Interviewer: What is the target?

Designer: Bacterial dephospho-CoA kinase, which catalyses the last step of coenzyme A synthesis.

Interviewer: And the site?

Designer: A largely helical surface mixing hydrophobic and charged side chains, faced by a two-helix, 68-residue minibinder. Every structure and binding outcome here comes from computation, not experiment.

Interviewer: The target sequence is: MDVIGITGGVACGKSMVTEYLRKQGFEVIDADEMVAALHKKKAIREEIHNHFQTNDKEKIREIIFANPAAKEVLESILHPLVHKEIEKLIQKHRKQKTPILFFVIPLLFETHMENLFDTTVAIVSSQKNQEARLIKRDNISLEQAQKIIYSQIPNARKAELANYTLTNNGTQKALQQKVSTLLKKIQS

The starting binder is: QSFSEEELIMMAFAYDLEAYSLLLEYEFRRAEREKDGGGDTEEDKRIESEAVDAILAFLPIIEKLASQ

What does Y20M+F28Y do?

Designer: Predicted affinity is higher, so this mutant becomes the parent sequence. In the binder's first helix, Met20 gives up tyrosine's hydrogen bonds to the target's Glu75 and Glu110 but still packs against Leu74, His79 and Leu107. A flexible, nonpolar chain may fit there more easily. Tyr28 keeps phenylalanine's contacts, and neither change can be credited alone.

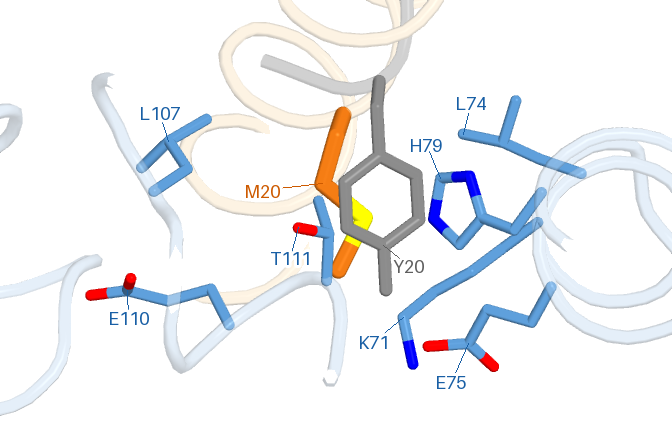
Y20M, with the old side chain gray, the new one orange and target residues blue, including Leu74, Glu75, His79 and Leu107. These views use one predicted model apiece and draw its polar contacts as dashes; the text goes by what most predictions agree on, which may be fewer bonds.

Interviewer: What about L24A+E25L+L65F?

Designer: Predicted affinity is far lower, with no reliable placement of the binder. In the parent sequence, Leu24 rests on the target's Glu110 and Ser151, Glu25 grazes Ile148, and Leu65 meets Glu85. Alanine may leave a gap, but there are no trustworthy new contacts to check.

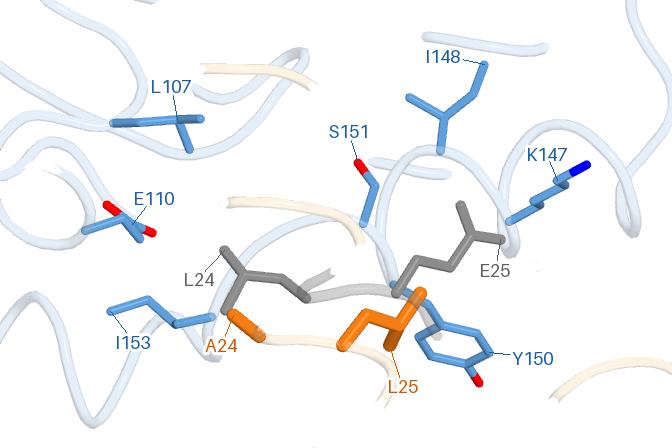
L24A+E25L near the target's Glu110, Ile148 and Ser151.

Interviewer: And F13Y+L56Y+L65I?

Designer: This mutant has much lower predicted affinity. Tyr56, in the second helix, gains packing and backbone hydrogen bonds around the target's Phe52. However, Tyr13 loses phenylalanine's contacts with Ile105 and Met113, and Ile65 only brushes Glu85. A hydroxyl may be unwelcome in the hydrophobic pocket around position 13.

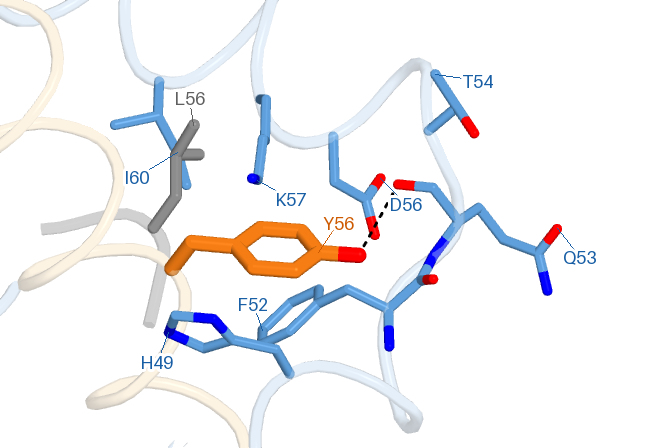
L56Y with the target's His49, Phe52, Gln53 and Lys57.

Interviewer: How does L24T+I61L+K64V fare?

Designer: Predicted affinity is far lower, and the model cannot settle on a complex. Of the replaced binder residues, only Leu24 touches the target steadily. That casts suspicion on the short, polar threonine, although the other changes could disturb the binder's own fold.

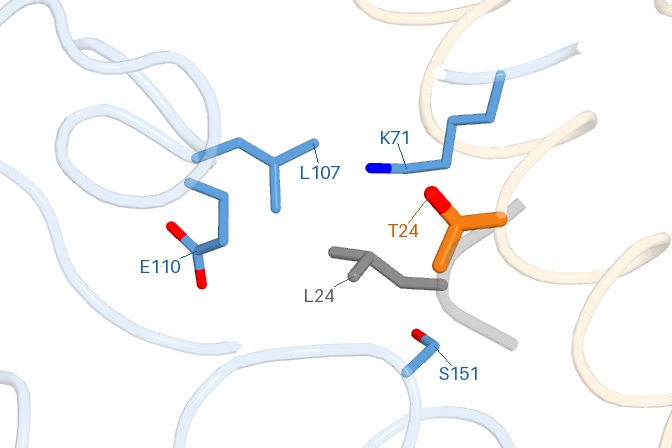
L24T near the target's Lys71, Leu107, Glu110 and Ser151.

Interviewer: What happens with F13L+L56F?

Designer: Predicted affinity is about the same, and the parent sequence stays. Leu13 keeps the pocket contacts except the target's Ile105, while Phe56 packs on Asp56, Lys57 and Ile60, where leucine hardly reached. Both may be tolerated, or a loss may offset a gain.

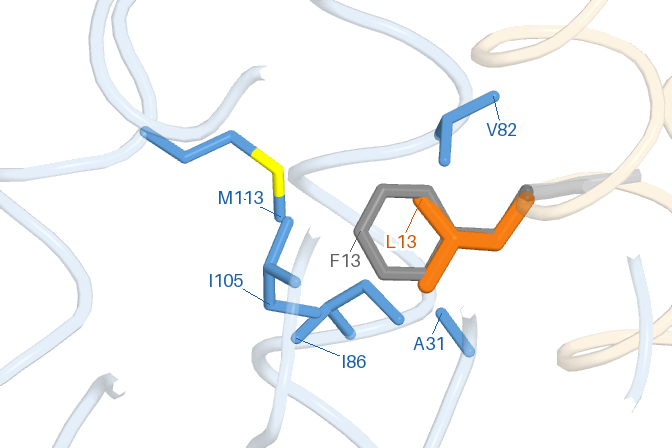
F13L among the target's Ala31, Val82, Ile86, Ile105 and Met113.

Interviewer: And E6Q+L24F?

Designer: It comes out far lower in predicted affinity. Gln6 still lies on the target's Leu89, and Phe24 adds Lys71 and Leu107 to leucine's contacts. Elsewhere, the binder's Glu18 loses its salt bridge to Arg45, and Met10 leaves Ala31. Perhaps the rigid ring shifts the helix.

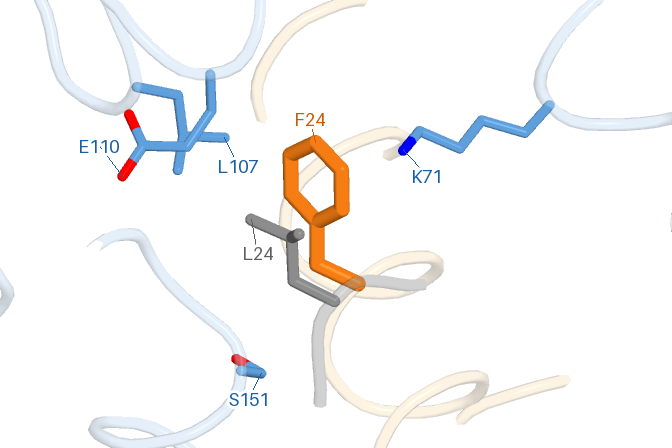
L24F with the target's Lys71, Leu107, Glu110 and Ser151.

Interviewer: What does D16E+A66E give?

Designer: Lower predicted affinity. Like aspartate, the binder's Glu16 hydrogen-bonds to His79 and packs on Val82, while Glu66 just skims the target's Leu81. The binder's Met20 slips off His79, but the contacts offer little explanation.

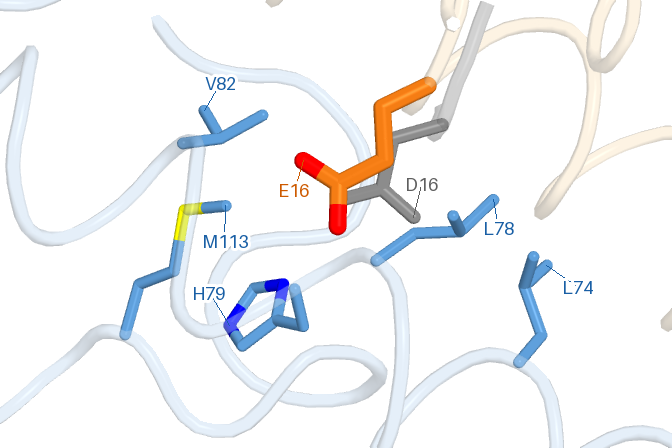
D16E beside the target's His79 and Val82.

Interviewer: What about D16Y+E48L+L59F?

Designer: Predicted affinity is higher, and all three changes enter the parent sequence. Tyr16 trades a hydrogen bond with the target's His79 for one with Glu75, and adds packing on Leu78, Thr111 and Met113. Leu48 covers Ile64 and Phe65, where glutamate had no steady contact, and Phe59 packs on Leu78, which leucine only grazed. Burying more hydrophobic surface probably helps, though the contributions cannot be separated.

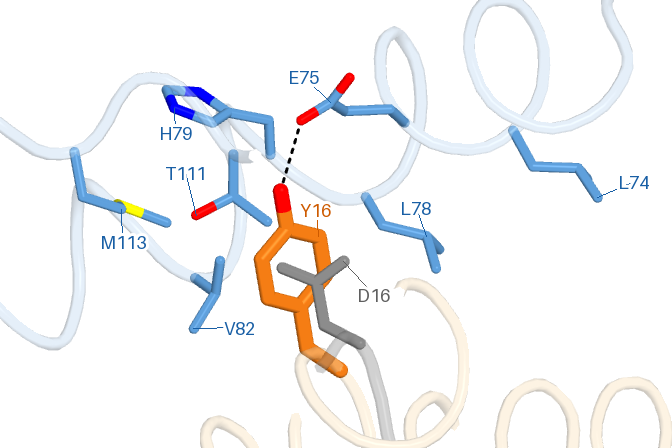
D16Y with the target's Glu75, Leu78, His79, Val82, Thr111 and Met113.

Interviewer: And M11I+L17Q?

Designer: Predicted affinity is lower. Ile11 keeps the target's Leu38 and adds Met34. Gln17 retains leucine's packing on Ile105 and Pro106 and hydrogen-bonds to Thr111 and the Leu107 backbone. Those bonds may not repay the cost of stripping water from an amide, and the Glu18 salt bridge to the target's Arg45 disappears.

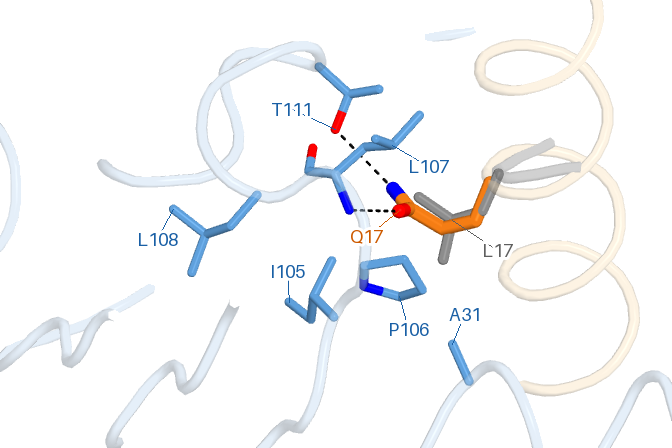
L17Q with the target's Ile105, Pro106, Leu107 and Thr111.

Interviewer: How about I9H+I62M?

Designer: Here predicted affinity is lower. His9 hydrogen-bonds to the target's Glu85 but loses isoleucine's contact with Ile86, while Met62 keeps Leu81 and adds Glu85. An exposed hydrogen bond, competing with water, may be worth less than hydrophobic packing.

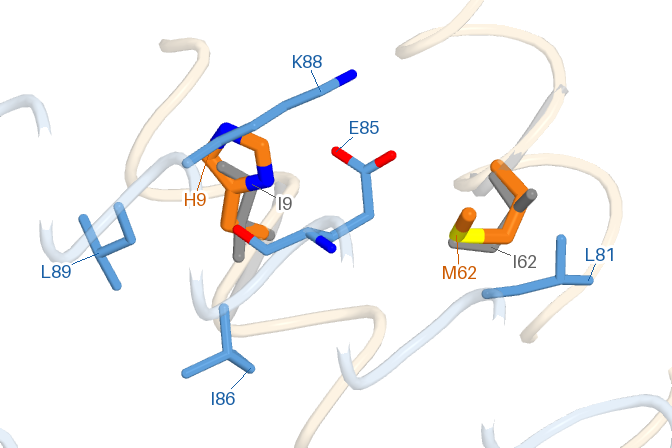
I9H+I62M along the target's Leu81, Glu85, Ile86 and Leu89.

Interviewer: What comes of Y16I+R30S?

Designer: A much lower predicted affinity. Ile16 retains only the target's Leu78 and Val82, losing tyrosine's reach and its bond to Glu75. The binder's Arg30 was hydrogen-bonding to the backbone of Ile64, Asn67 and Pro68, whereas serine makes no lasting contact. Either loss could matter.

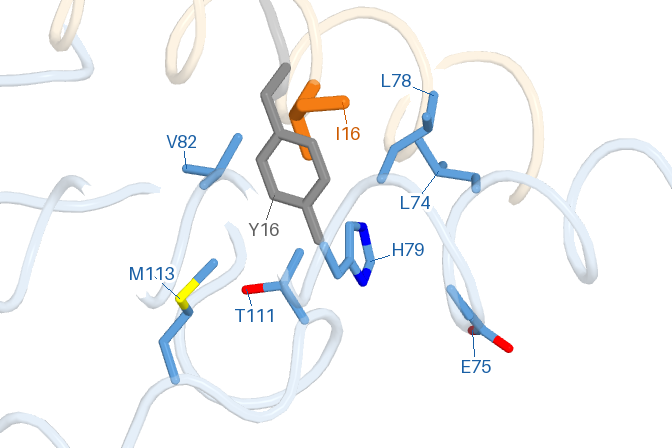
Y16I with the target's Glu75, Leu78, His79 and Val82.

Interviewer: And M20V+L23I?

Designer: Predicted affinity is essentially unchanged, so neither is kept. Val20 swaps the target's Lys71 and Glu75 for Leu74 and Leu107, while Ile23 holds only Leu74. The binder's Tyr26 gains a hydrogen bond to Asn67 as Tyr16 loses its bond to Glu75, so the effects may cancel.

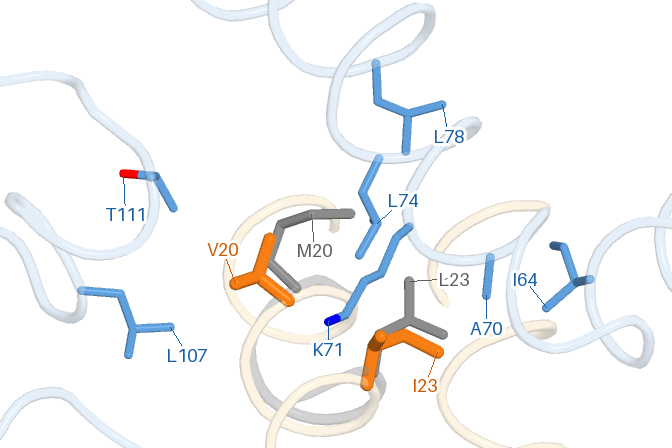
M20V+L23I near the target's Ile64, Lys71, Leu74 and Leu107.

Interviewer: What does L17Q+L24M+I55V do?

Designer: It gives lower predicted affinity. Met24 extends to the target's Ser151 and Gln152, and Val55 exchanges Ile60 for Leu74. Gln17 again bonds to Leu107 and Thr111, now leaving Ile105 and Pro106, and again the salt bridge to Arg45 goes. The repetition suggests glutamine suits this spot poorly.

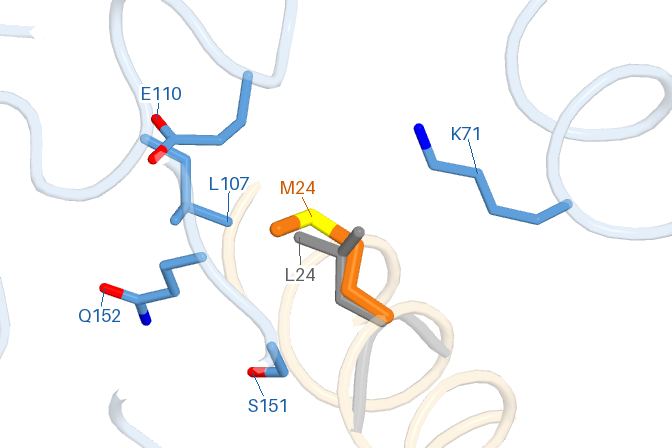
L24M with the target's Lys71, Leu107, Glu110, Ser151 and Gln152.

Interviewer: What about Y16K+D40V+L56M?

Designer: Predicted affinity is lower. Lys16 forms a salt bridge with the target's Glu75 but loses Thr111 and Met113, so charge pairing may not replace the ring's coverage. Val40, in the binder's loop, drops a faint contact with Phe65, while Met56 adds the target's His49 and Asp56.

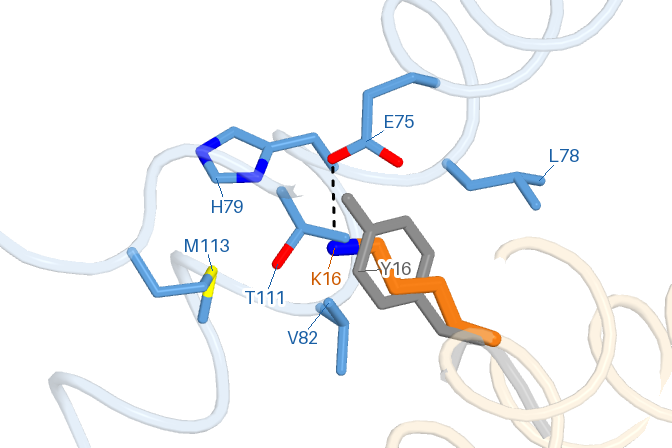
Y16K with the target's Glu75, Leu78, His79, Thr111 and Met113.

Interviewer: And L24R+R30F?

Designer: This mutant's predicted affinity is lower. Arg24 bonds to the target's Ser151 backbone, but loses Leu107 and brings positive charge near Lys71. Phe30 cannot supply arginine's hydrogen bonds and makes no steady contact. Both plausibly cost something.

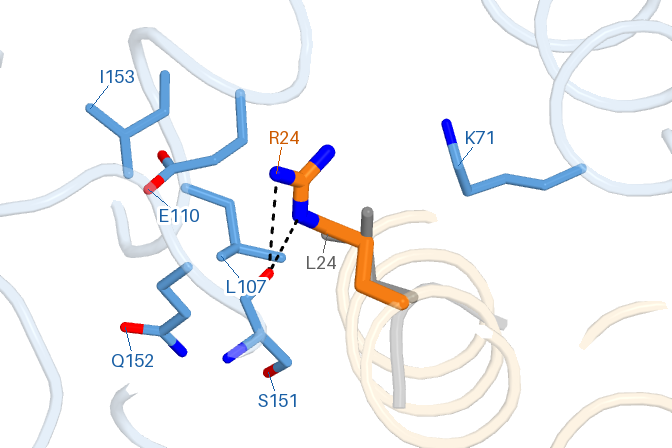
L24R with the target's Lys71, Leu107, Glu110 and Ser151.

Interviewer: Which design is best overall?

Designer: The one carrying D16Y+Y20M+F28Y+E48L+L59F, with a confidently modelled interface and far higher predicted affinity than the start.

Its sequence is: QSFSEEELIMMAFAYYLEAMSLLLEYEYRRAEREKDGGGDTEEDKRILSEAVDAILAFFPIIEKLASQ

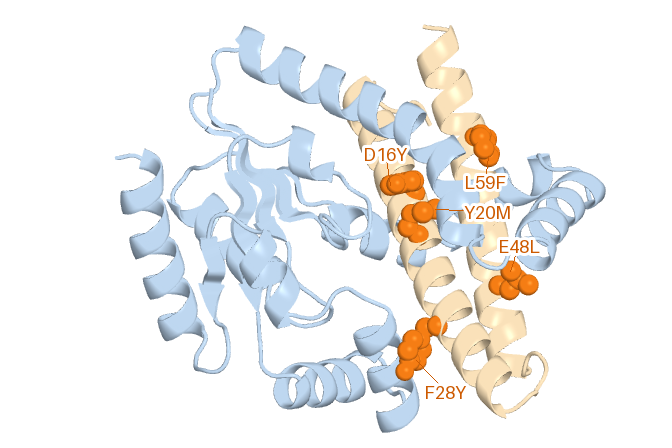
The final complex, with the target pale blue, the binder pale orange and changed side chains as orange spheres.

Interviewer: So what does this target want from a binder?

Designer: The predictions favor broad hydrophobic packing with a few polar anchors. On the binder's first helix, that means Ile9 against the target's Ile86, phenylalanine or perhaps leucine at 13, Leu17 against Ile105 and Pro106, and methionine or perhaps valine at 20. Tyr16 offers both a ring for packing and a hydroxyl for Glu75. On the second helix, Leu48 and Phe59 cover the target's Ile64, Phe65 and Leu78.

They also favor keeping the binder's Leu24, the Glu18 salt bridge to Arg45, and Arg30 against the target's backbone. Every mutant replacing Leu24 or Arg30 has lower predicted affinity, though always alongside other changes. With the same caution, they argue against polar substitutions at 9, 13 and 17, positive charge near the target's Lys71, and assuming that extra contacts make a better design.